# Sequence changes in a nanobody against a bacterial monooxygenase

The target is antibiotic biosynthesis monooxygenase from a Crocinitomicaceae bacterium.

Target sequence: MSLTRIVKLSISSSEHLSFEQFFGENRKVILSFEGCKHVELLKSSGDVYFTYSIWDNETSLNAYRNSTPFERIWSKTKTFFSGKPEAWSLDKINYE

Starting nanobody, numbered sequentially like the target: QVQLVESGGGLVQPGGSLRLSCVDSRSLVGIYDNNWYRQAPGKERELVAALMRGGIINYADSVKGRFTISRDNAKNTVYLQMRDLKPEDTAVYYCNLEDGGNLSNSPWGQGTQVTVSS

Predicted starting complex, target first:
Amino acid sequence: MSLTRIVKLSISSSEHLSFEQFFGENRKVILSFEGCKHVELLKSSGDVYFTYSIWDNETSLNAYRNSTPFERIWSKTKTFFSGKPEAWSLDKINYE
Amino acid sequence: QVQLVESGGGLVQPGGSLRLSCVDSRSLVGIYDNNWYRQAPGKERELVAALMRGGIINYADSVKGRFTISRDNAKNTVYLQMRDLKPEDTAVYYCNLEDGGNLSNSPWGQGTQVTVSS
């Protein structure tokens, strides 16, 4: 079963465009990882953003999170923060 | 709940130095990414320094050249050495350990106050 990963990021108001550009530059690197099915960035009307990604399983997500590309991307991402980040690994509930 | 204890804060004159410590009772300092954040009254919480488990170090521009993050895995402690302190550095300083962006097991400390005033 696939895994949905949501990360909530509070981004400094002066850094929105820089953060969006940085994410755009690295999105395909993330998507290239084995088991990554989807990656996107969602913006609220305020300073809150969500990254939304879909992975085959937690092993696939953890392989990315333990990688050198992740370490580079995440260390830079932190420089944009204006609050505590939060994240969730979720199972999709299907209604039919 | 919180297994992190910050210490080393206090009142210091401009130009002074302080060394903050963050002790982790779960021995995760050598395994997780190590972060220092700060929050001044009425301001947003901001990253001060990060020491990633793979060795990448990142500092906020406002503290580069003045602050140094380090760790002692044997003592389960991460440090923030602060030199040439300025009134603008006045804030509560929080340590945070993080498993490569896995924030569900990402403990925070209670914070330690640093006040820089003449």

All structures and binding outcomes here are computer predictions, not measurements.

1. With A50W in CDR2 and G100Y in CDR3, predicted affinity is essentially unchanged. Both original residues make only glancing contact. W50 hydrogen-bonds to target S75 and packs against K78 and T79, while Y100 lies against target R65, F70 and W74. Lost contacts at binder L47, G101 and N102 may offset these gains. The starting design remains the parent sequence.

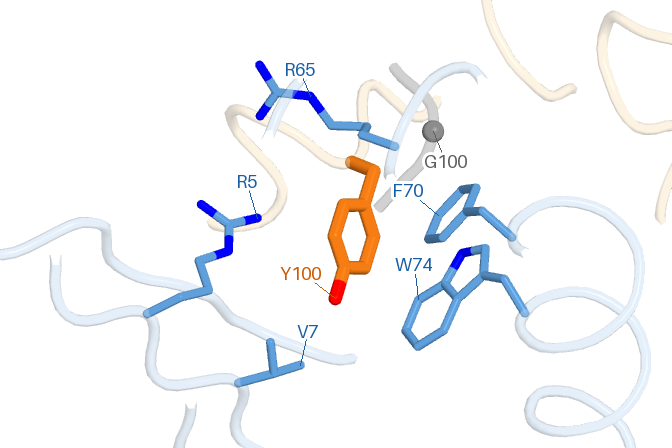
G100Y beside target R5, V7, R65, F70 and W74, with the old side chain gray, the new one orange and target residues blue. The close-ups each come from a single predicted structure, whose polar contacts are dashed; the text follows the consensus of the predictions, so the two can differ.

2. Combining I56D in CDR2 with G100P and S104N in CDR3 increases predicted affinity. I56 rests on target E71 and R72, whereas D56 hydrogen-bonds to E71 through its backbone and also to S75. P100 packs against target R65 and F70 and may stiffen the loop. N104, unlike the serine, reaches target E86 and the A87 backbone. Binder D33 also gains a salt bridge to target K78. No single change can be credited, and all three enter the parent sequence.

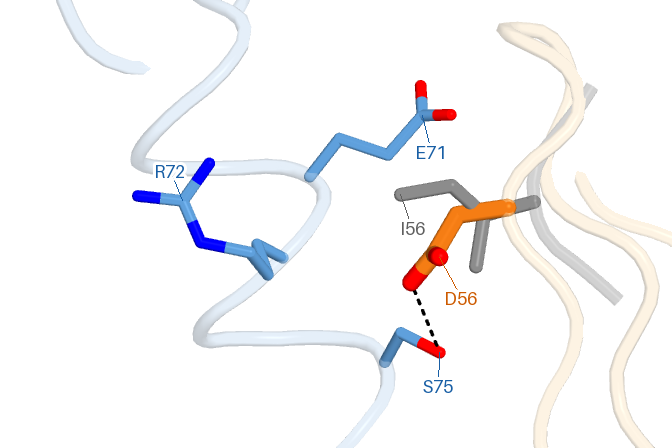
I56D with target E71, R72 and S75.

3. The mutant carrying G55K in CDR2 and P100I in CDR3 underperforms in silico. K55 keeps the glycine's backbone hydrogen bond to target E71 and adds nothing. I100 touches target F70 and W74 but lacks the proline's packing on R65 and its backbone bond to R5. That loss is a plausible cause, although the lysine may contribute. Neither change is kept.

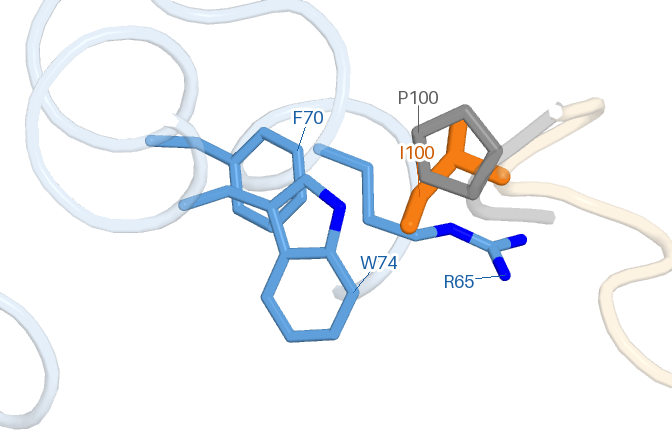
P100I alongside target R65, F70 and W74.

4. N58G, in CDR2, is expected to enhance affinity. The asparagine hydrogen-bonds to target S75 and packs on S75 and T79, which glycine only grazes. Nearby, binder D56 trades its bonds to target E71 and S75 for one to the R72 backbone, and binder R45 is no longer close to the like-charged target K84. Removing the side chain may let the nanobody settle more comfortably against the helix. G58 joins the parent sequence.

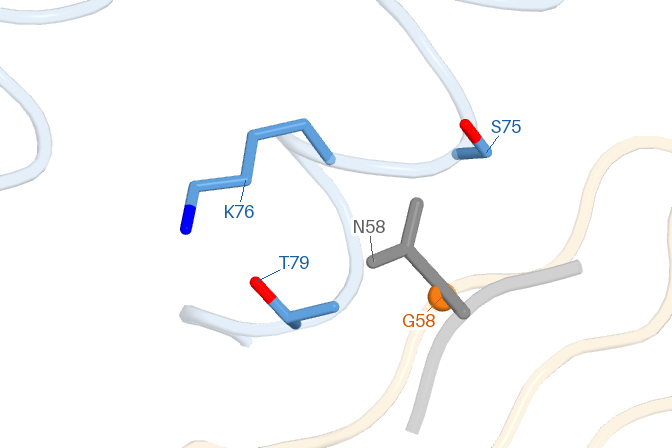
N58G near target S75, K76 and T79.

5. Predicted affinity rises with E98D in CDR3. The shorter acid keeps the salt bridge to target K78 and gives up a hydrogen bond to W74. Meanwhile, backbone bonds return from binder D56 to target E71 and from binder P100 to target R5. Aspartate may supply the same charge with a better fit for the surrounding loops, and it is carried forward.

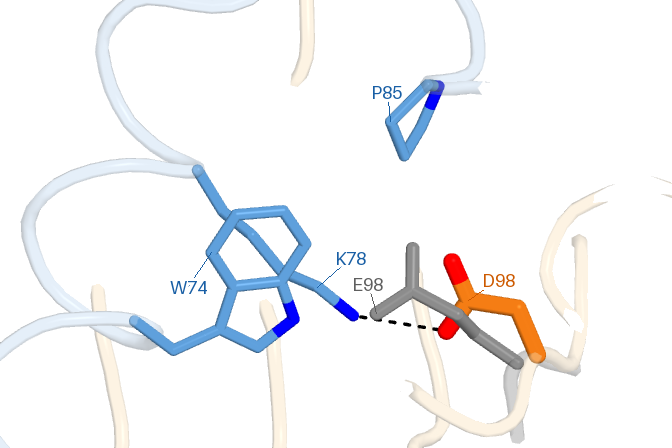
E98D with target W74, K78 and P85.

6. G101D, also in CDR3, lowers predicted affinity. Glycine scarcely meets target R5 and R65, while aspartate forms a salt bridge with R65. However, neighboring binder P100 stops packing on target R65 and F70, and its backbone bond moves from R5 to R65. The new charge pair seems to cost more in loop fit than it returns, so the parent sequence keeps G101.

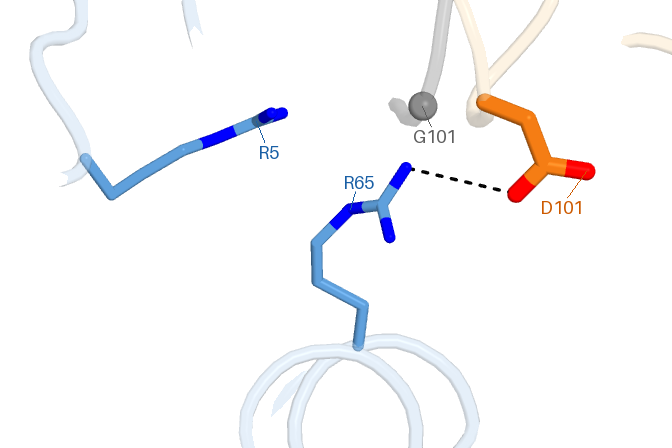
G101D next to target R5 and R65.

7. Together, the CDR2 changes M52L and R53K outperform the parent sequence in silico. Methionine packs on target E71, S75 and K78, and leucine exchanges the K78 contact for the W74 ring. K53 loses the arginine's hydrogen bond to target N66 and makes little contact. A snug hydrophobic fit for leucine could explain the gain, but the two effects are not separated. Both changes are adopted.

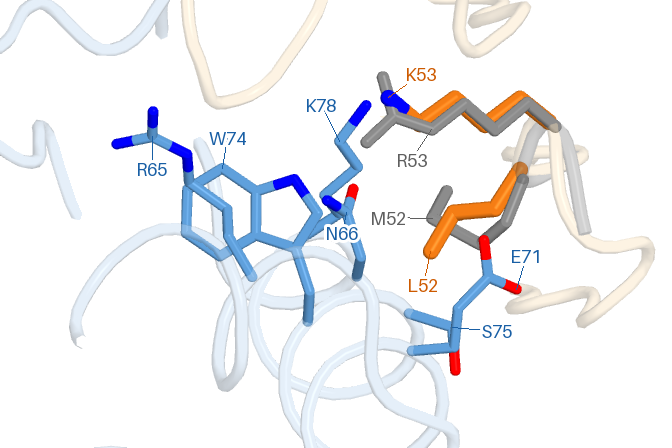
M52L and R53K with target R65, N66, E71, W74, S75 and K78.

8. Predicted affinity falls sharply when A50S and L52F are made in CDR2. In the parent sequence, A50 packs on target K78 and L52 on E71, W74 and S75. The mutant cannot be placed reliably on the target, so its contacts are unknown. Phenylalanine may crowd the helix, or serine may suit the hydrocarbon stem of K78 poorly. Both are discarded.

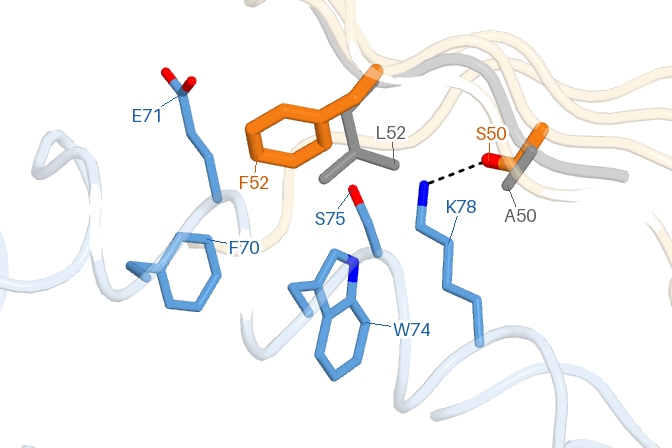
L52F and A50S near target F70, E71, W74, S75 and K78.

9. D33P, in CDR1, is expected to reduce affinity greatly. D33 forms a salt bridge with target K78, though it also lies near the like-charged E71. With proline, no dependable binding arrangement emerges. Proline removes the charge and restricts the backbone, and either effect could be responsible. D33 stays.

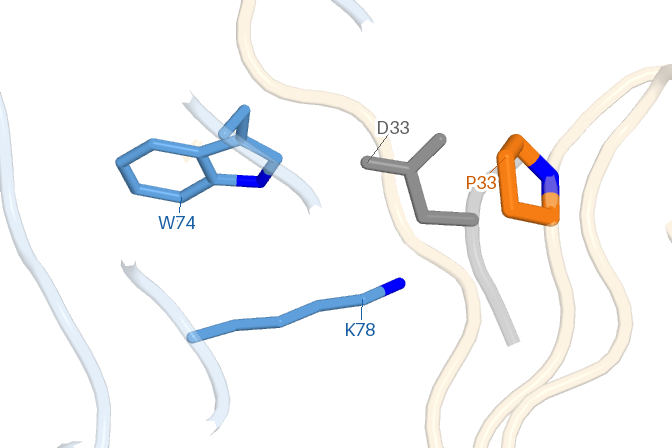
D33P with target W74 and K78.

10. For G54D in CDR2 with N96G in CDR3, predicted affinity is much lower. G54 normally makes a backbone hydrogen bond to target E71, and N96 packs on target K84. The mutant's placement is uncertain. An acid beside E71 could be repelled, while glycine at 96 removes a packing side chain and may loosen the base of CDR3. The parent sequence is retained.

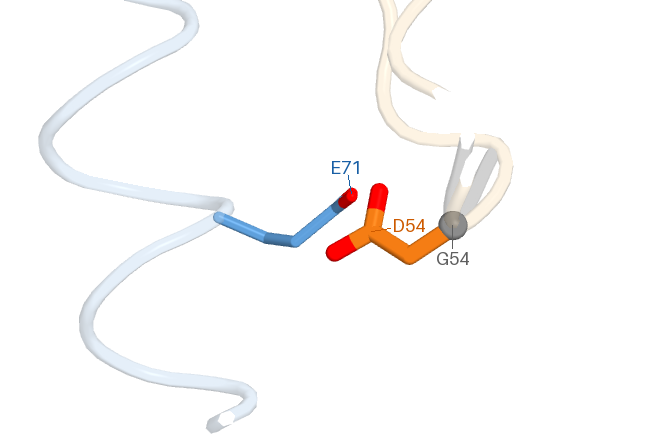
G54D near target E71, with the mutant laid onto the earlier design's pose.

11. A mutant with L52I and G58N in CDR2 and P100G in CDR3 underperforms by a wide margin in silico. I52 touches target K78 in place of W74. N58 restores contacts with target S75 and T79, while G100 loses the proline's bond to R5 and its firm packing on R65 and F70. Binder D99 gains a salt bridge to target R65, but binder Y37 lets go of target G83. The result is consistent with a preference for L52, G58 and P100 without isolating any of them, and all three stay.

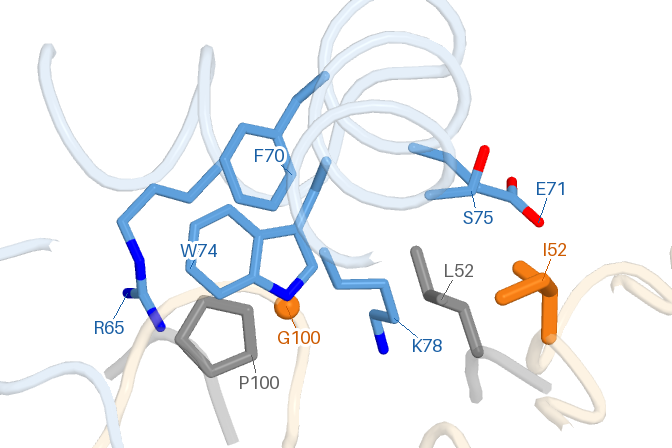
L52I and P100G with target R65, F70, E71, W74, S75 and K78.

12. Introducing N35E in CDR1, L52S in CDR2 and L103R in CDR3 decreases predicted affinity steeply. In the parent sequence, N35 hydrogen-bonds to target K78, and both leucines pack on target W74, with L103 also covering P85 and E86. No trustworthy complex is obtained. Glutamate could in principle pair with K78, but replacing both leucines with polar residues probably strips hydrophobic cover from W74. None of the changes is kept.

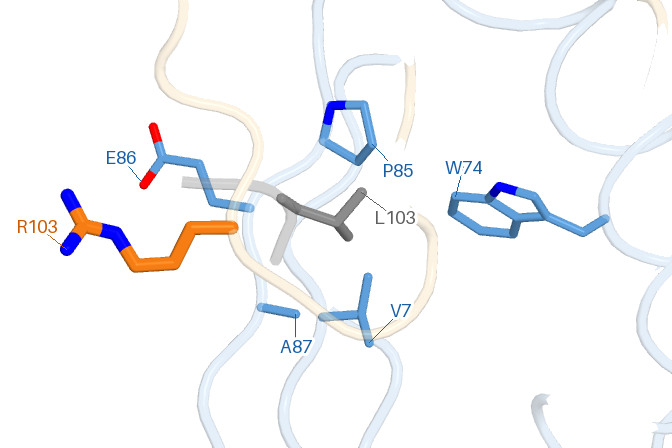
L103R among target V7, W74, P85, E86 and A87.

13. D56G, in CDR2, leaves predicted affinity about level. Glycine preserves the backbone hydrogen bond to target E71 while losing the packing on E71 and the bond to the R72 backbone. It also removes a negative charge from beside E71, so loss and relief may cancel. The aspartate side chain appears dispensable, but the parent sequence stays as it is.

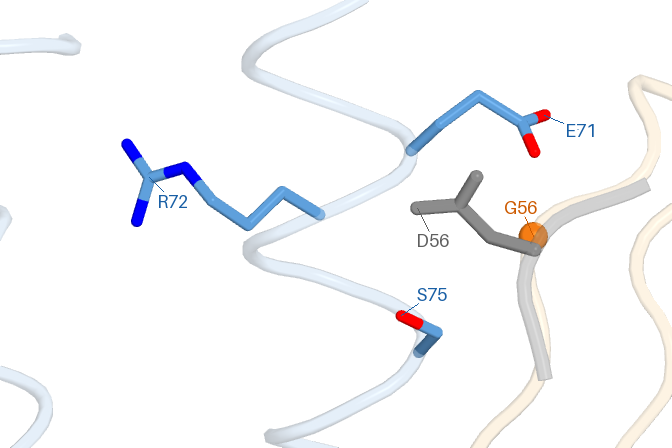
D56G with target E71, R72 and S75.

14. Predicted affinity hardly moves with Y59F in CDR2. Either ring just brushes target T79, suggesting that the hydroxyl matters little to the interface. Nearby, the backbone bond to target E71 passes from binder D56 to G55, and binder D33 gains packing on target K78. The change is not carried forward.

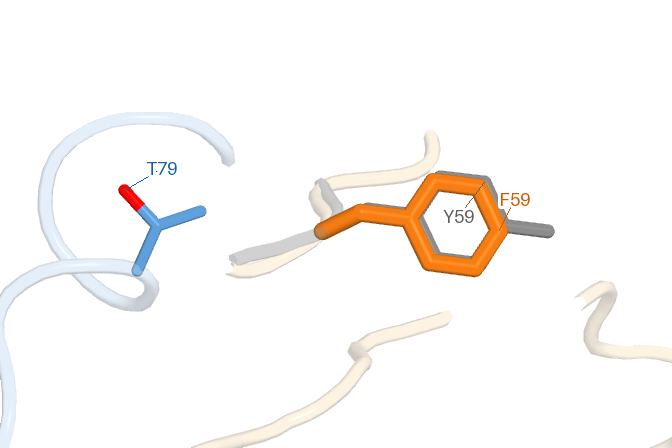
Y59F beside target T79.

15. P107R, in CDR3, is expected to reduce affinity. Proline lies at the fringe of target K84, and arginine finds no stable partner. Binder N96 loses its packing on target K84, binder E44 loses target S82, and the backbone bond from binder P100 shifts from target R5 to R65. Proline may help shape the loop, and a positive charge near K84 may be unwelcome. P107 is retained.

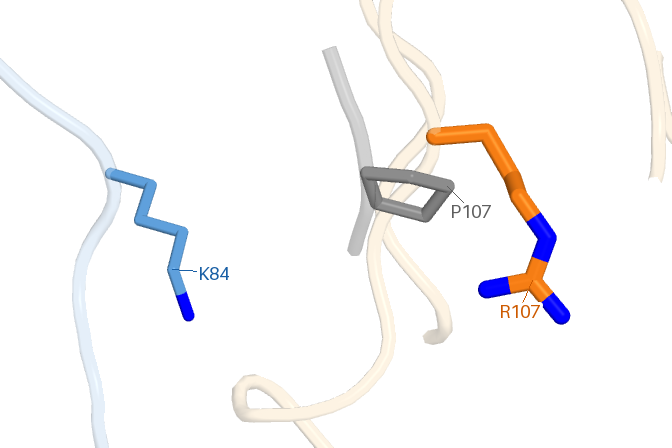
P107R near target K84.

16. With L52E in CDR2 and N104L in CDR3, predicted affinity is far lower, and the model finds no convincing way to dock the mutant. Glutamate would put a negative charge where L52 packs on target E71, W74 and S75. Leucine at 104 lacks the asparagine's amide for bonding to the target A87 backbone. Either could be costly, and neither is adopted.

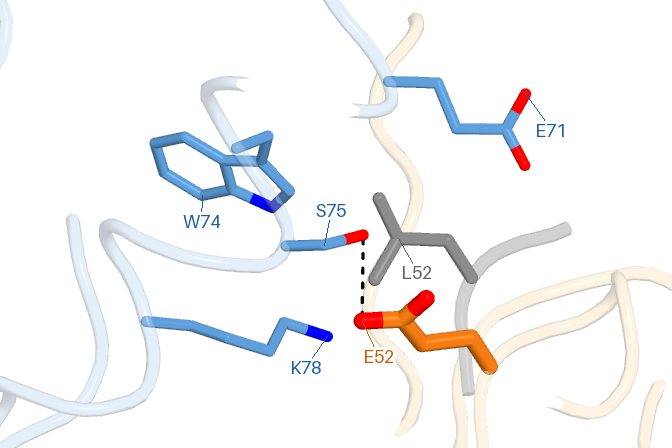
L52E with target E71, W74, S75 and K78.

The best design is mutant 7, which carries M52L, R53K, I56D, N58G, E98D, G100P and S104N. Its predicted affinity is far higher than that of the starting nanobody, and its interface is modelled with confidence.

Final sequence: QVQLVESGGGLVQPGGSLRLSCVDSRSLVGIYDNNWYRQAPGKERELVAALLKGGDIGYADSVKGRFTISRDNAKNTVYLQMRDLKPEDTAVYYCNLDDPGNLNNSPWGQGTQVTVSS

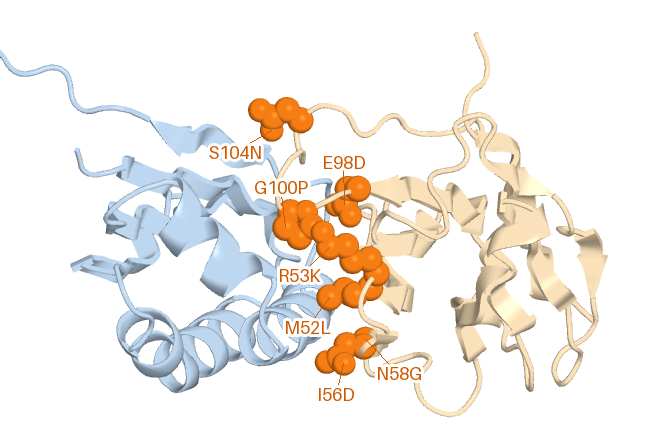
The final complex, with the target pale blue, the binder pale orange and side chains that differ from the start shown as orange spheres.

The predictions favor a binder that surrounds target K78 with acidic and polar partners: aspartate at 33, aspartate over glutamate at 98, and asparagine at 35. They favor leucines at binder 52 and 103 against target W74, and proline at 100 against target R65 and F70, although these were only varied alongside other changes. Target E71 is met by the CDR2 backbone at 54 and 56, with aspartate or glycine serving about equally at 56. Along target G83 to A87, binder Y37, N96, N104, S106 and W108 supply packing and hydrogen bonds.

The predictions also favor glycine over asparagine at binder 58 and over aspartate at 101, even though the larger residues make more direct contact. They argue against proline at 33 and arginine at 107 and, less certainly, against an acid at 54 or an aromatic, beta-branched or polar residue at 52. On this surface, a new hydrogen bond or salt bridge appears worthwhile only if the neighboring residues keep their fit.